# Shaping a nanobody against a UPF0102 protein

The target is UPF0102 protein ENP65_01200, from a Dehalococcoidia bacterium: MSRTGEAGRQAERAARDYLVGQGYTVREVNFRTRLGEVDIIAEKDGCVVFVEVRARRAGGLAGPAESVTPRKLWRLVQAALEYRANRPELPPQVRFDFIGVELDGAGRPRRLDHIENILEAPPGLI

The starting binder is a nanobody (VHH): QVQLVESGGGSVQPGESLRLSCQASGRISDFAVVAWYRQAPGKQRELVARIYKGGFSDYGDSAWGRFTISRDNTRNTVYLQMTSLNVEDTAVYYCNGRILSERGRQGYIDYWGRGTQVTVSS

Predicted starting complex, target first:
């Protein structure tokens, strides 16, 4: 996308504000390692949540299966493994979520879809 | 020191409407989210409505379809328009705002108003 950086940043800000409003602790944004990346890392109710965020145009409201490829899921898991490896204090439960943000022409969020638990991983495996 | 001050509460009859106001001493546009909560005597505080910085809103179950949250940045005010009120809506209504901050334990600082009483009775 020719505006991926700007649209991506706008979507990430909207997702962060949303998560804060939902009572999550936002631990980190834009966590990257050699093998993986995660847009937002948050925590709520004893669960560490790794969030993939995608900006969308009107009419592009496809679900996680159409927006999150197997490669992206693999990279998300790798980032989660790295994040937890150096942070033994984190709660043991892990969840992977998707947030789709529909932006208008001015870059304002018009709609936000939060889909919890897009990847089933046993607690403690990661 | 940001302060949030609620107003517009009062006593009304079932079926009537009220509009609550939450005015910020700072810039209301600095909040990541502004919300209305309510608490009836002996009950837990519950979400009524939220409005996010970008203008997106969501609602608690009790408010769905009857209440509307809105924001006026020039007046530094968030409103809660309540319609079709019933006795179960009787509560103290609190304004809450969250500002992103590195100083906050959760990455934000919570601000709470003192509340405004809404009473619905025949």
């Amino acid at each position: 996308m020719s505006r991926t950086g700007e649209a991506g940043r706008q979507a990430e800000r909207a997702a962060r504000d949303y998560l804060v409003g939902q009572g999550y602790t936002v631990r980190e944004v834009n966590f990257r390692t050699r093998l993986g990346e995660v847009d937002i890392i948050a925590e709520k109710d004893g669960c560490v949540v790794f969030v993939e965020v995608r900006a969308r145009r009107a009419g592009g409201l496809a679900g996680p299966a159409e927006s999150v490829t197997p490669r992206k899921l693999w990279r998300l898991v790798q980032a989660a493994l790295e994040y937890r490896a150096n942070r033994p204090e984190l709660p043991p439960q892990v969840r992977f979520d998707f947030i789709g943000v529909e932006l208008d022409g001015a870059g304002r969020p018009r709609r936000l879809d939060h889909i919890e638990n897009i990847l089933e991983a046993p607690p403690g495996l990661i | 020191q940001v302060q949030l001050v609620e107003s517009g509460g009062g006593s009304v009859q079932p079926g009537e409407s009220l509009r609550l106001s939450c005015q910020a001493s700072g810039r209301i546009s600095d909040f990541a989210v502004v919300a209305w909560y309510r608490q009836a005597p002996g009950k837990q505080r519950e979400l009524v409505a939220r409005i996010y910085k970008g203008g997106f809103s969501d609602y608690g179950d009790s408010a769905w379809g009857r209440f509307t949250i809105s924001r006026d940045n020039t007046r530094n005010t968030v409103y809660l328009q309540m319609t079709s009120l019933n006795v179960e809506d009787t509560a103290v209504y609190y304004c809450n705002g969250r500002i992103l901050s590195e100083r906050g334990r959760q990455g934000y600082i919570d601000y709470w108003g003192r509340g405004t009483q809404v009473t619905v009775s025949s």

The site centres on the end of a target helix, from R16 to Q22, with strand residues T25 and L112 nearby. All three of the nanobody's binding loops (CDR1, CDR2 and CDR3) touch it. Numbering runs sequentially along each chain and follows no antibody scheme.

Every structure and outcome here reflects a computed picture of the interface, not a laboratory measurement. Each mutant is built from and compared with the best design so far, called the template.

## K53R

Problem: Binder K53, in CDR2, only grazes target D17. What happens when it becomes arginine?

Solution: The predicted effect is strongly positive, and this mutant becomes the template. R53 packs against target D17 and forms a salt bridge with it. Both side chains are positively charged, so the gain probably comes from arginine's longer reach and broad guanidinium group, which pairs well with a carboxylate.

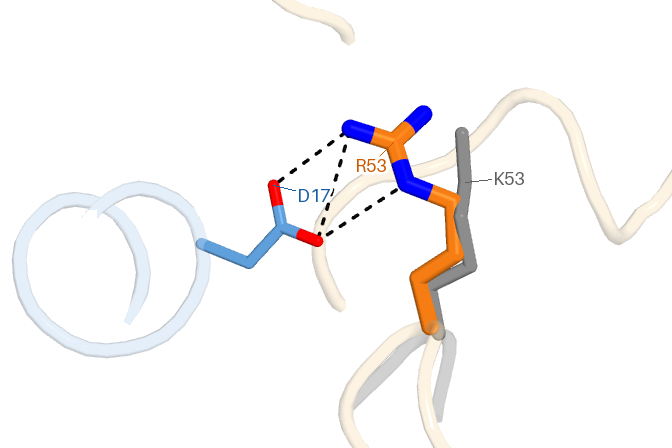
K53R beside target D17, with the old side chain in gray, the new one in orange and the target in blue. The close-ups each come from a single predicted structure, whose polar contacts are dashed; some don't hold up in repeat predictions, and the text doesn't count them.

## A32Y

Problem: Binder A32, in CDR1, rests against target D17. How does tyrosine fare there?

Solution: It has a large negative predicted effect, so A32 stays. The mutant cannot be placed on the target with confidence. Alanine's small, nonpolar methyl group may suit this close approach to the helix better than a bulky ring with a polar tip.

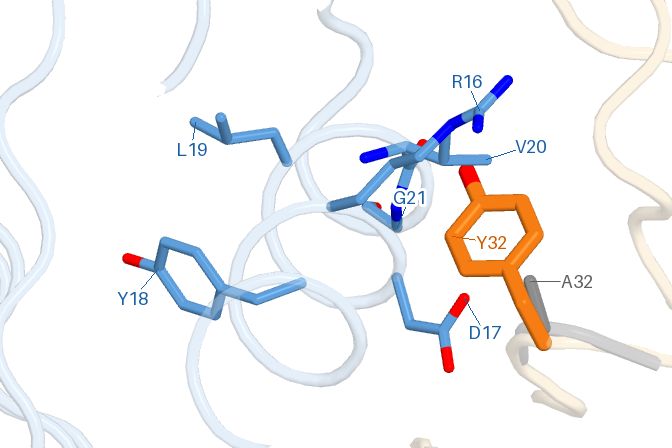
A32Y laid onto the template's pose, with target residues R16 through G21.

## A32N/Q106T

Problem: Binder A32 touches target D17, while Q106 in CDR3 lies against target T25. What do asparagine and threonine do in their places?

Solution: Together their predicted effect is strongly negative, and neither is kept. N32 hydrogen-bonds to target D17, and T106 only brushes target T25. Binder R98 and Y108 gain contacts with target G21 and G23, respectively, but binder R53 loses its packing and salt bridge with D17. Asparagine may compete for that aspartate, although the two substitutions cannot be judged separately.

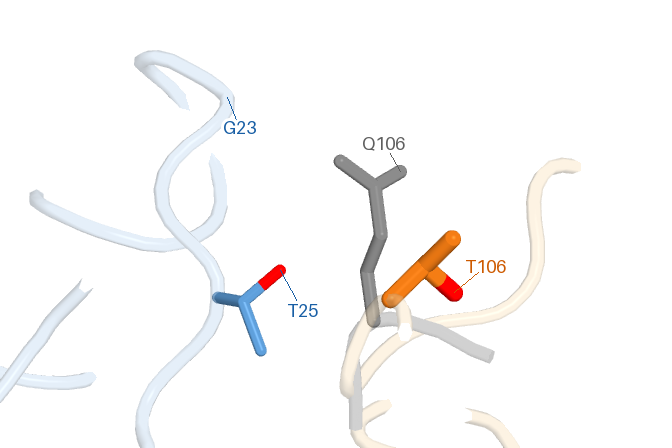
The Q106T substitution with target G23 and T25.

## E102T

Problem: Binder E102, in CDR3, has no consistent contact with the target. Does a change to threonine matter?

Solution: The predicted effect is negative, and the template keeps E102. Threonine makes no lasting contact either, so the contacts do not explain this result.

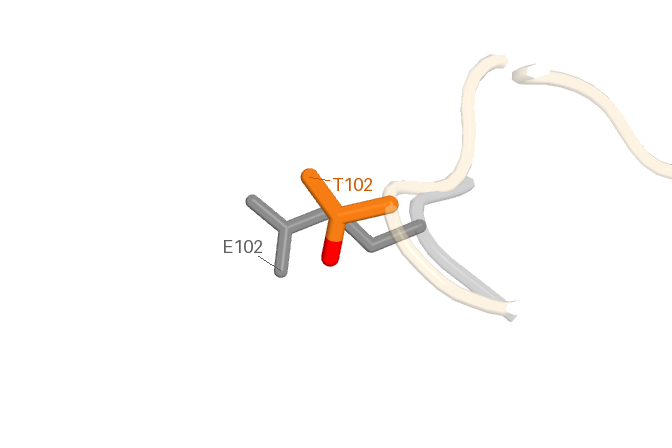
E102T, with no target residue near enough to be drawn.

## V33A/F56L

Problem: Binder V33 in CDR1 sits against target G21, and F56 in CDR2 against target Y18 and L112. What follows when both shrink, to alanine and leucine?

Solution: The pair has a positive predicted effect and joins the template. A33 now just skims target G21, while L56 lies along target P109, R110, R111 and L112. Binder A32 gains packing with target V20, and binder R98 adds a hydrogen bond to the backbone of target G21. Binder R53 also comes near the like-charged target R16. The smaller side chains may let the loops settle more closely, but neither can take the credit alone.

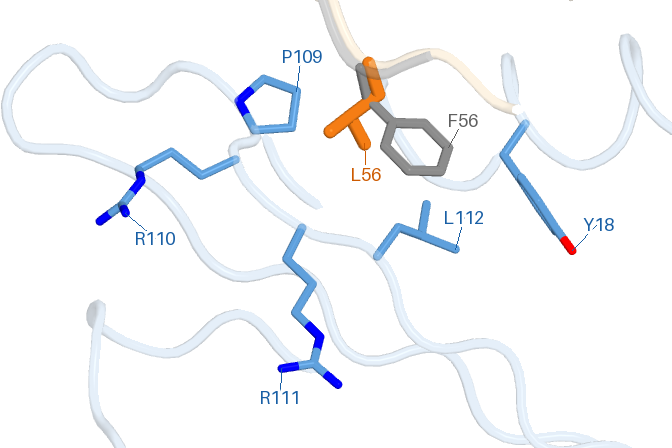
F56L with target Y18 and P109 through L112.

## R50Y

Problem: Binder R50, in CDR2, presses against target G21 and hydrogen-bonds to its backbone. What is the effect of tyrosine here?

Solution: Strongly negative, according to the prediction, so R50 remains. No reliable binding arrangement emerges. Backbone carbonyls at a helix end are often free to accept hydrogen bonds, and a long, positively charged donor probably serves them better than a rigid, neutral ring.

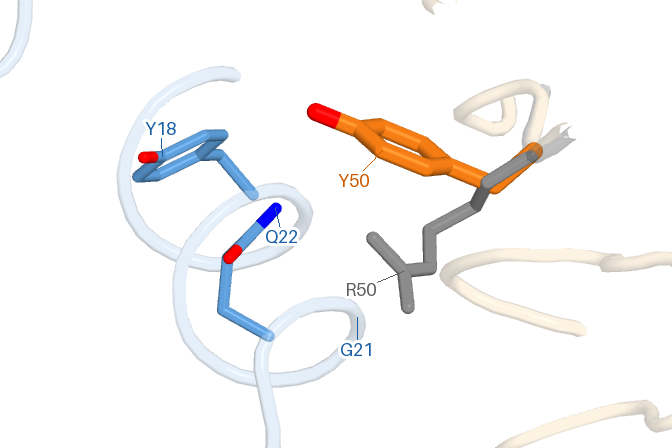
R50Y overlaid on the template's pose, with target Y18, G21 and Q22.

## A33Y/Y52M

Problem: Binder A33 lightly touches target G21. In CDR2, binder Y52 contacts target D17, Y18 and G21 and hydrogen-bonds to Q22. What if A33 becomes tyrosine and Y52 methionine?

Solution: The template stands, because the predicted effect is strongly negative. The mutant's position on the target is uncertain. A ring at 33 could crowd the helix, and methionine at 52 lacks tyrosine's flat face and hydroxyl, so either substitution could be responsible.

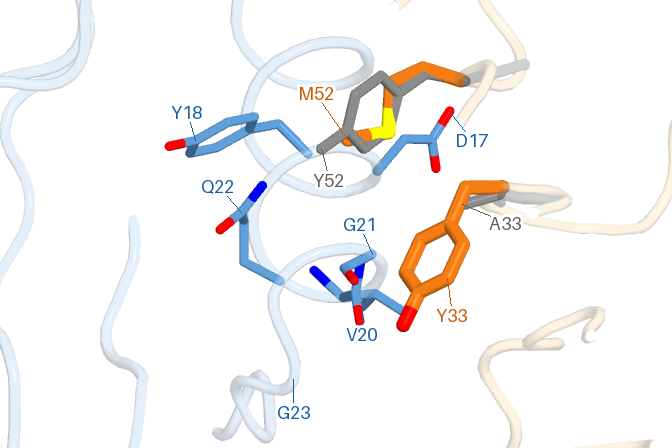
A33Y and Y52M laid onto the template's pose, with target D17, Y18 and V20 through G23.

## E102T with V33A/F56L in place

Problem: In the current template, binder E102 still has no steady partner on the target. How does threonine fare in this background?

Solution: Again the predicted effect is negative, and glutamate stays. T102 finds no regular partner, and binder Y108 loses its packing against target Y24. An indirect influence on loop shape or overall charge is possible, but the contacts establish neither.

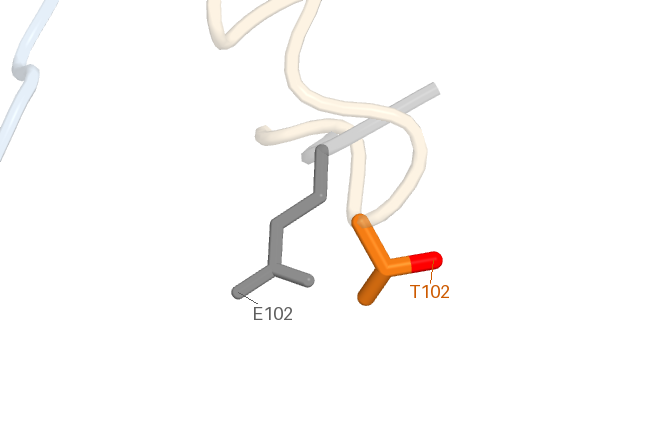
A close-up of E102T, with no target residue in drawing range.

## L56G/L100T

Problem: Binder L56 lies along target P109 through L112, and L100 in CDR3 covers target R16 and V20. What comes of replacing them with glycine and threonine?

Solution: The result is a large negative predicted effect, and the mutant is dropped. The nanobody is modelled in a different pose, with a backbone-to-backbone hydrogen bond from G56 to target N117, and T100 against target P70. Removing both leucines probably takes away packing that holds the original orientation.

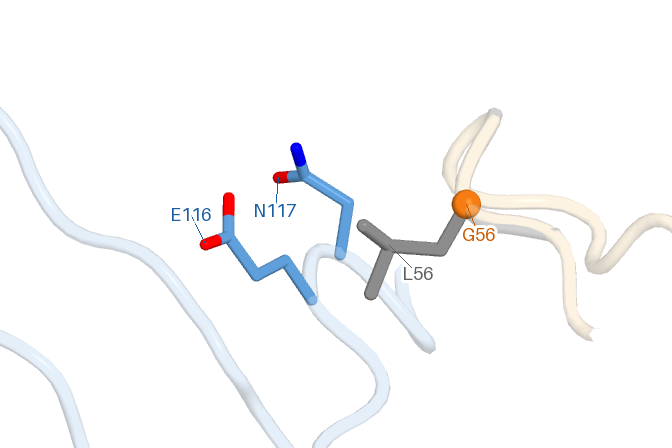
L56G with target E116 and N117, the template laid onto the mutant's pose.

## Y52R

Problem: Binder Y52 rests on target D17, Y18 and G21, with a hydrogen bond to Q22. How does arginine compare?

Solution: Its predicted effect is strongly negative, leaving Y52 in place. The prediction settles on no dependable pose. Arginine can donate hydrogen bonds, but it probably cannot reproduce the way an aromatic ring covers the helix while positioning a hydroxyl.

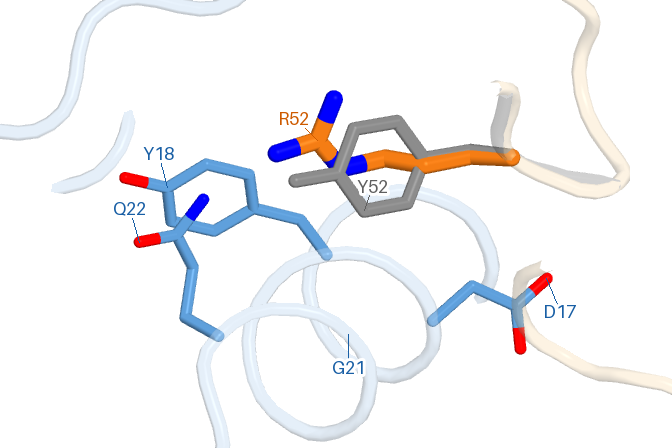
Y52R placed on the template's pose, with target D17, Y18, G21 and Q22.

## R53K/L56D

Problem: Binder R53 packs and forms a salt bridge with target D17, close to target R16, while binder L56 contacts target P109 through L112. What happens with lysine at 53 and aspartate at 56?

Solution: For this pair the predicted effect is strongly negative, and the template is unchanged. No trustworthy pose is found. Lysine reverses the earlier favorable substitution. Aspartate might seem a match for target R110 and R111, but leucine's contact there is packing, which a short, charged group probably replaces poorly. Both changes may contribute.

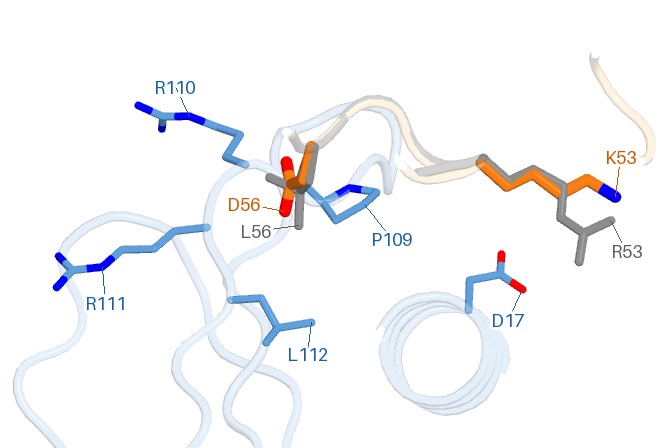
R53K and L56D laid onto the template's pose, with target D17 and P109 through L112.

## A32R/R50S

Problem: Binder A32 touches target D17 and V20, and binder R50 hydrogen-bonds to the backbone of target G21. What if 32 becomes arginine and 50 serine?

Solution: Neither is carried forward, as the predicted effect is strongly negative. The binding geometry is unresolved. Serine is probably too short to replace the bond from R50, and arginine may be too large for position 32, despite the nearby aspartate.

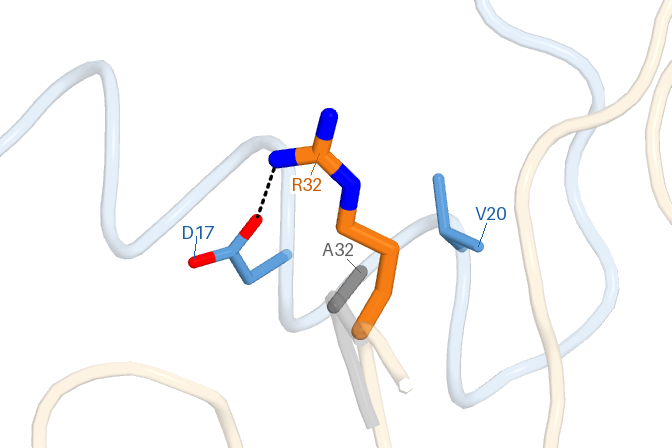
A32R with target D17 and V20.

## R50H/L56Q

Problem: Binder R50 engages target G21, and binder L56 spans target P109 through L112. How do histidine and glutamine perform there?

Solution: The predicted effect is negative, so the template holds. H50 keeps a hydrogen bond to the backbone of target G21, but Q56 packs only against target P109. Binder A32 loses its contact with target V20, binder D58 its hydrogen bond to target Q22, and binder Y108 its packing with target Y24. A shorter donor, a more polar residue at 56, or both may loosen the wider fit.

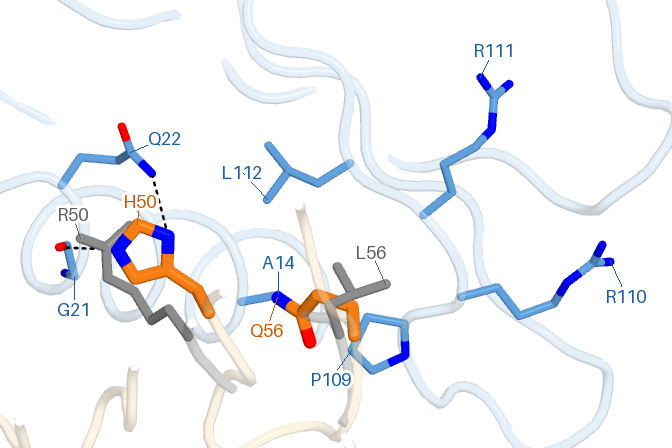
R50H and L56Q with target A14, G21, Q22 and P109 through L112.

## A32S

Problem: The methyl group of binder A32 sits by target D17 and V20. What does adding a hydroxyl, to make serine, do?

Solution: Even this small change has a large negative predicted effect, and alanine is retained. The mutant has no well-defined pose. Bulk alone seems an unlikely explanation. Taken with the mutants carrying tyrosine, asparagine and arginine here, the result suggests a preference for a side chain that is both small and nonpolar.

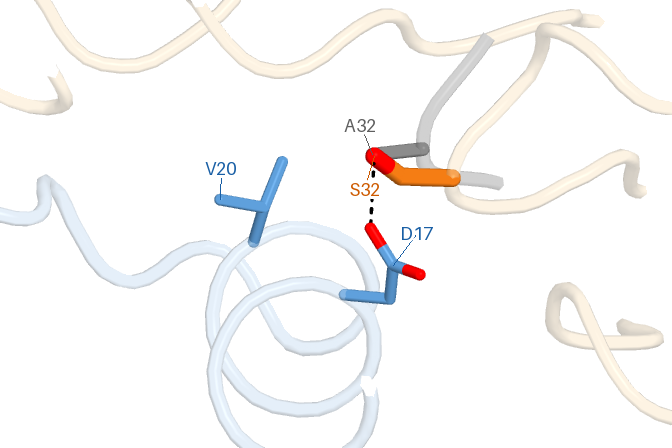
A32S next to target D17 and V20.

## R98Y

Problem: Binder R98, in CDR3, packs against target V20 and hydrogen-bonds to the backbones of V20 and G21. What changes with tyrosine?

Solution: The predicted effect is strongly negative, and R98 stays. The nanobody cannot be positioned reliably. Arginine can donate to neighboring carbonyls at once, a role that tyrosine's hydroxyl probably cannot fill.

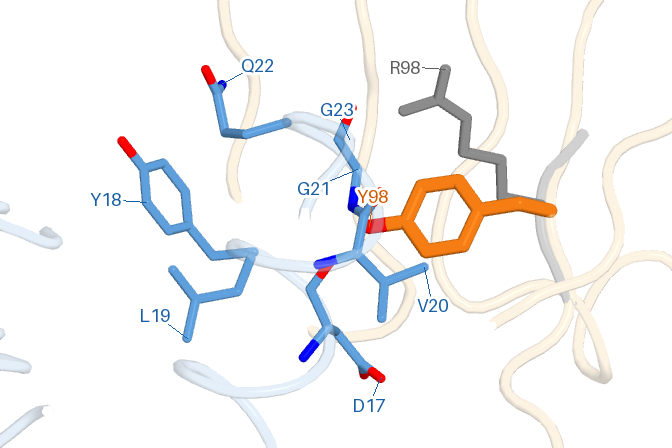
R98Y overlaid on the template's pose, with target D17 through G23.

## Y52P/L56I

Problem: Binder Y52 covers target D17, Y18 and G21 and bonds to Q22, while binder L56 meets target P109 through L112. What do proline and isoleucine bring?

Solution: They bring a strongly negative predicted effect and are set aside. No convincing pose appears. Proline removes the aromatic ring and hydroxyl and constrains the backbone, which could distort CDR2. Isoleucine is the milder change chemically, but its share is unknown.

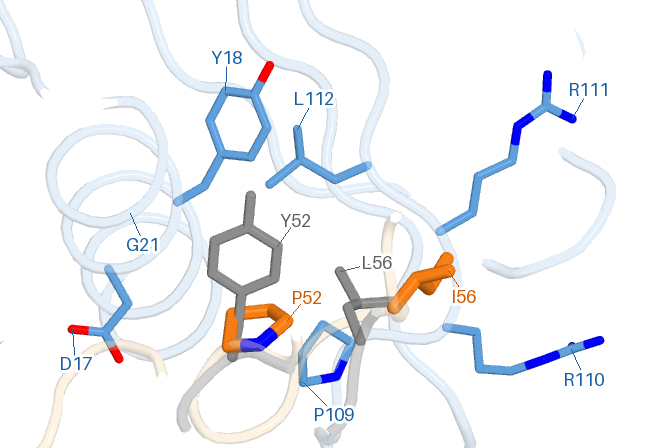
Y52P and L56I laid onto the template's pose, with target D17, Y18, G21 and P109 through L112.

## G54F/L100E

Problem: Binder G54, in CDR2, makes only glancing contact with target R108 and P109, and binder L100 rests on target R16 and V20. What happens with phenylalanine at 54 and glutamate at 100?

Solution: The predicted effect is positive, and both enter the template. F54 packs against target A14, D17, Y18, P109 and L112. E100 keeps the packing with target R16 and V20 and adds a salt bridge to R16. Binder Y52 gives up target D17, binder L56 gives up target P109, and binder R53 no longer sits near the like charge of target R16. The ring plausibly fills space between helix and strand while glutamate improves the charge match, though their separate contributions are untested.

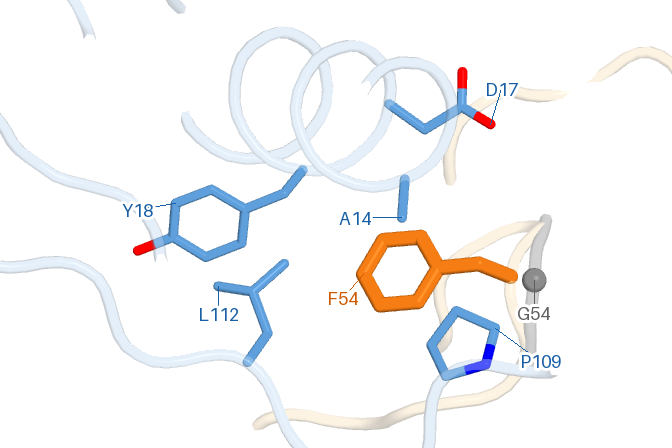
G54F among target A14, D17, Y18, P109 and L112.

## V33A/K53R/G54F/F56L/L100E together

The best design overall carries these five substitutions, and their combined predicted effect relative to the start is strongly positive.

Final sequence: QVQLVESGGGSVQPGESLRLSCQASGRISDFAAVAWYRQAPGKQRELVARIYRFGLSDYGDSAWGRFTISRDNTRNTVYLQMTSLNVEDTAVYYCNGRIESERGRQGYIDYWGRGTQVTVSS

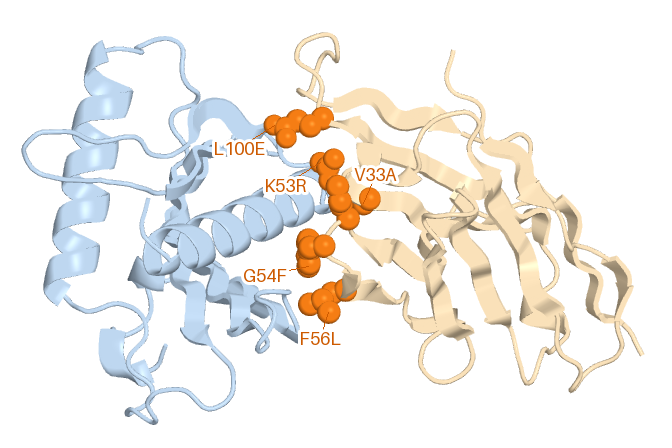
The whole final complex, with the target in pale blue, the binder in pale orange and side chains that differ from the start as orange spheres.

## What this target wants from a binder

The predictions favor a binder that surrounds the end of the target helix with hydrogen bonds. Arginines at binder positions 50 and 98 reach the target backbone, R50 at G21 and R98 at both V20 and G21. Binder Y52 covers target Y18 and G21 and joins binder D58 in bonding to target Q22. Binder Q106 and Y108 extend the interface toward target T25 and G23.

Along the helix, the favored charges are complementary: binder R53 faces target D17, and binder E100 faces target R16. Toward the neighboring strand, the best design uses nonpolar packing, with an aromatic ring at binder position 54 and leucine at 56. Of the retained substitutions, only K53R is tested alone, so support for the rest comes in pairs.

The predictions also favor keeping binder position 32 small and nonpolar, position 33 small, and E102 in place despite its lack of a steady contact. They argue against tyrosine at 50 or 98 and against replacing Y52. Every mutant with glycine or a polar residue at 56 also has a negative predicted effect, though each carries a second substitution.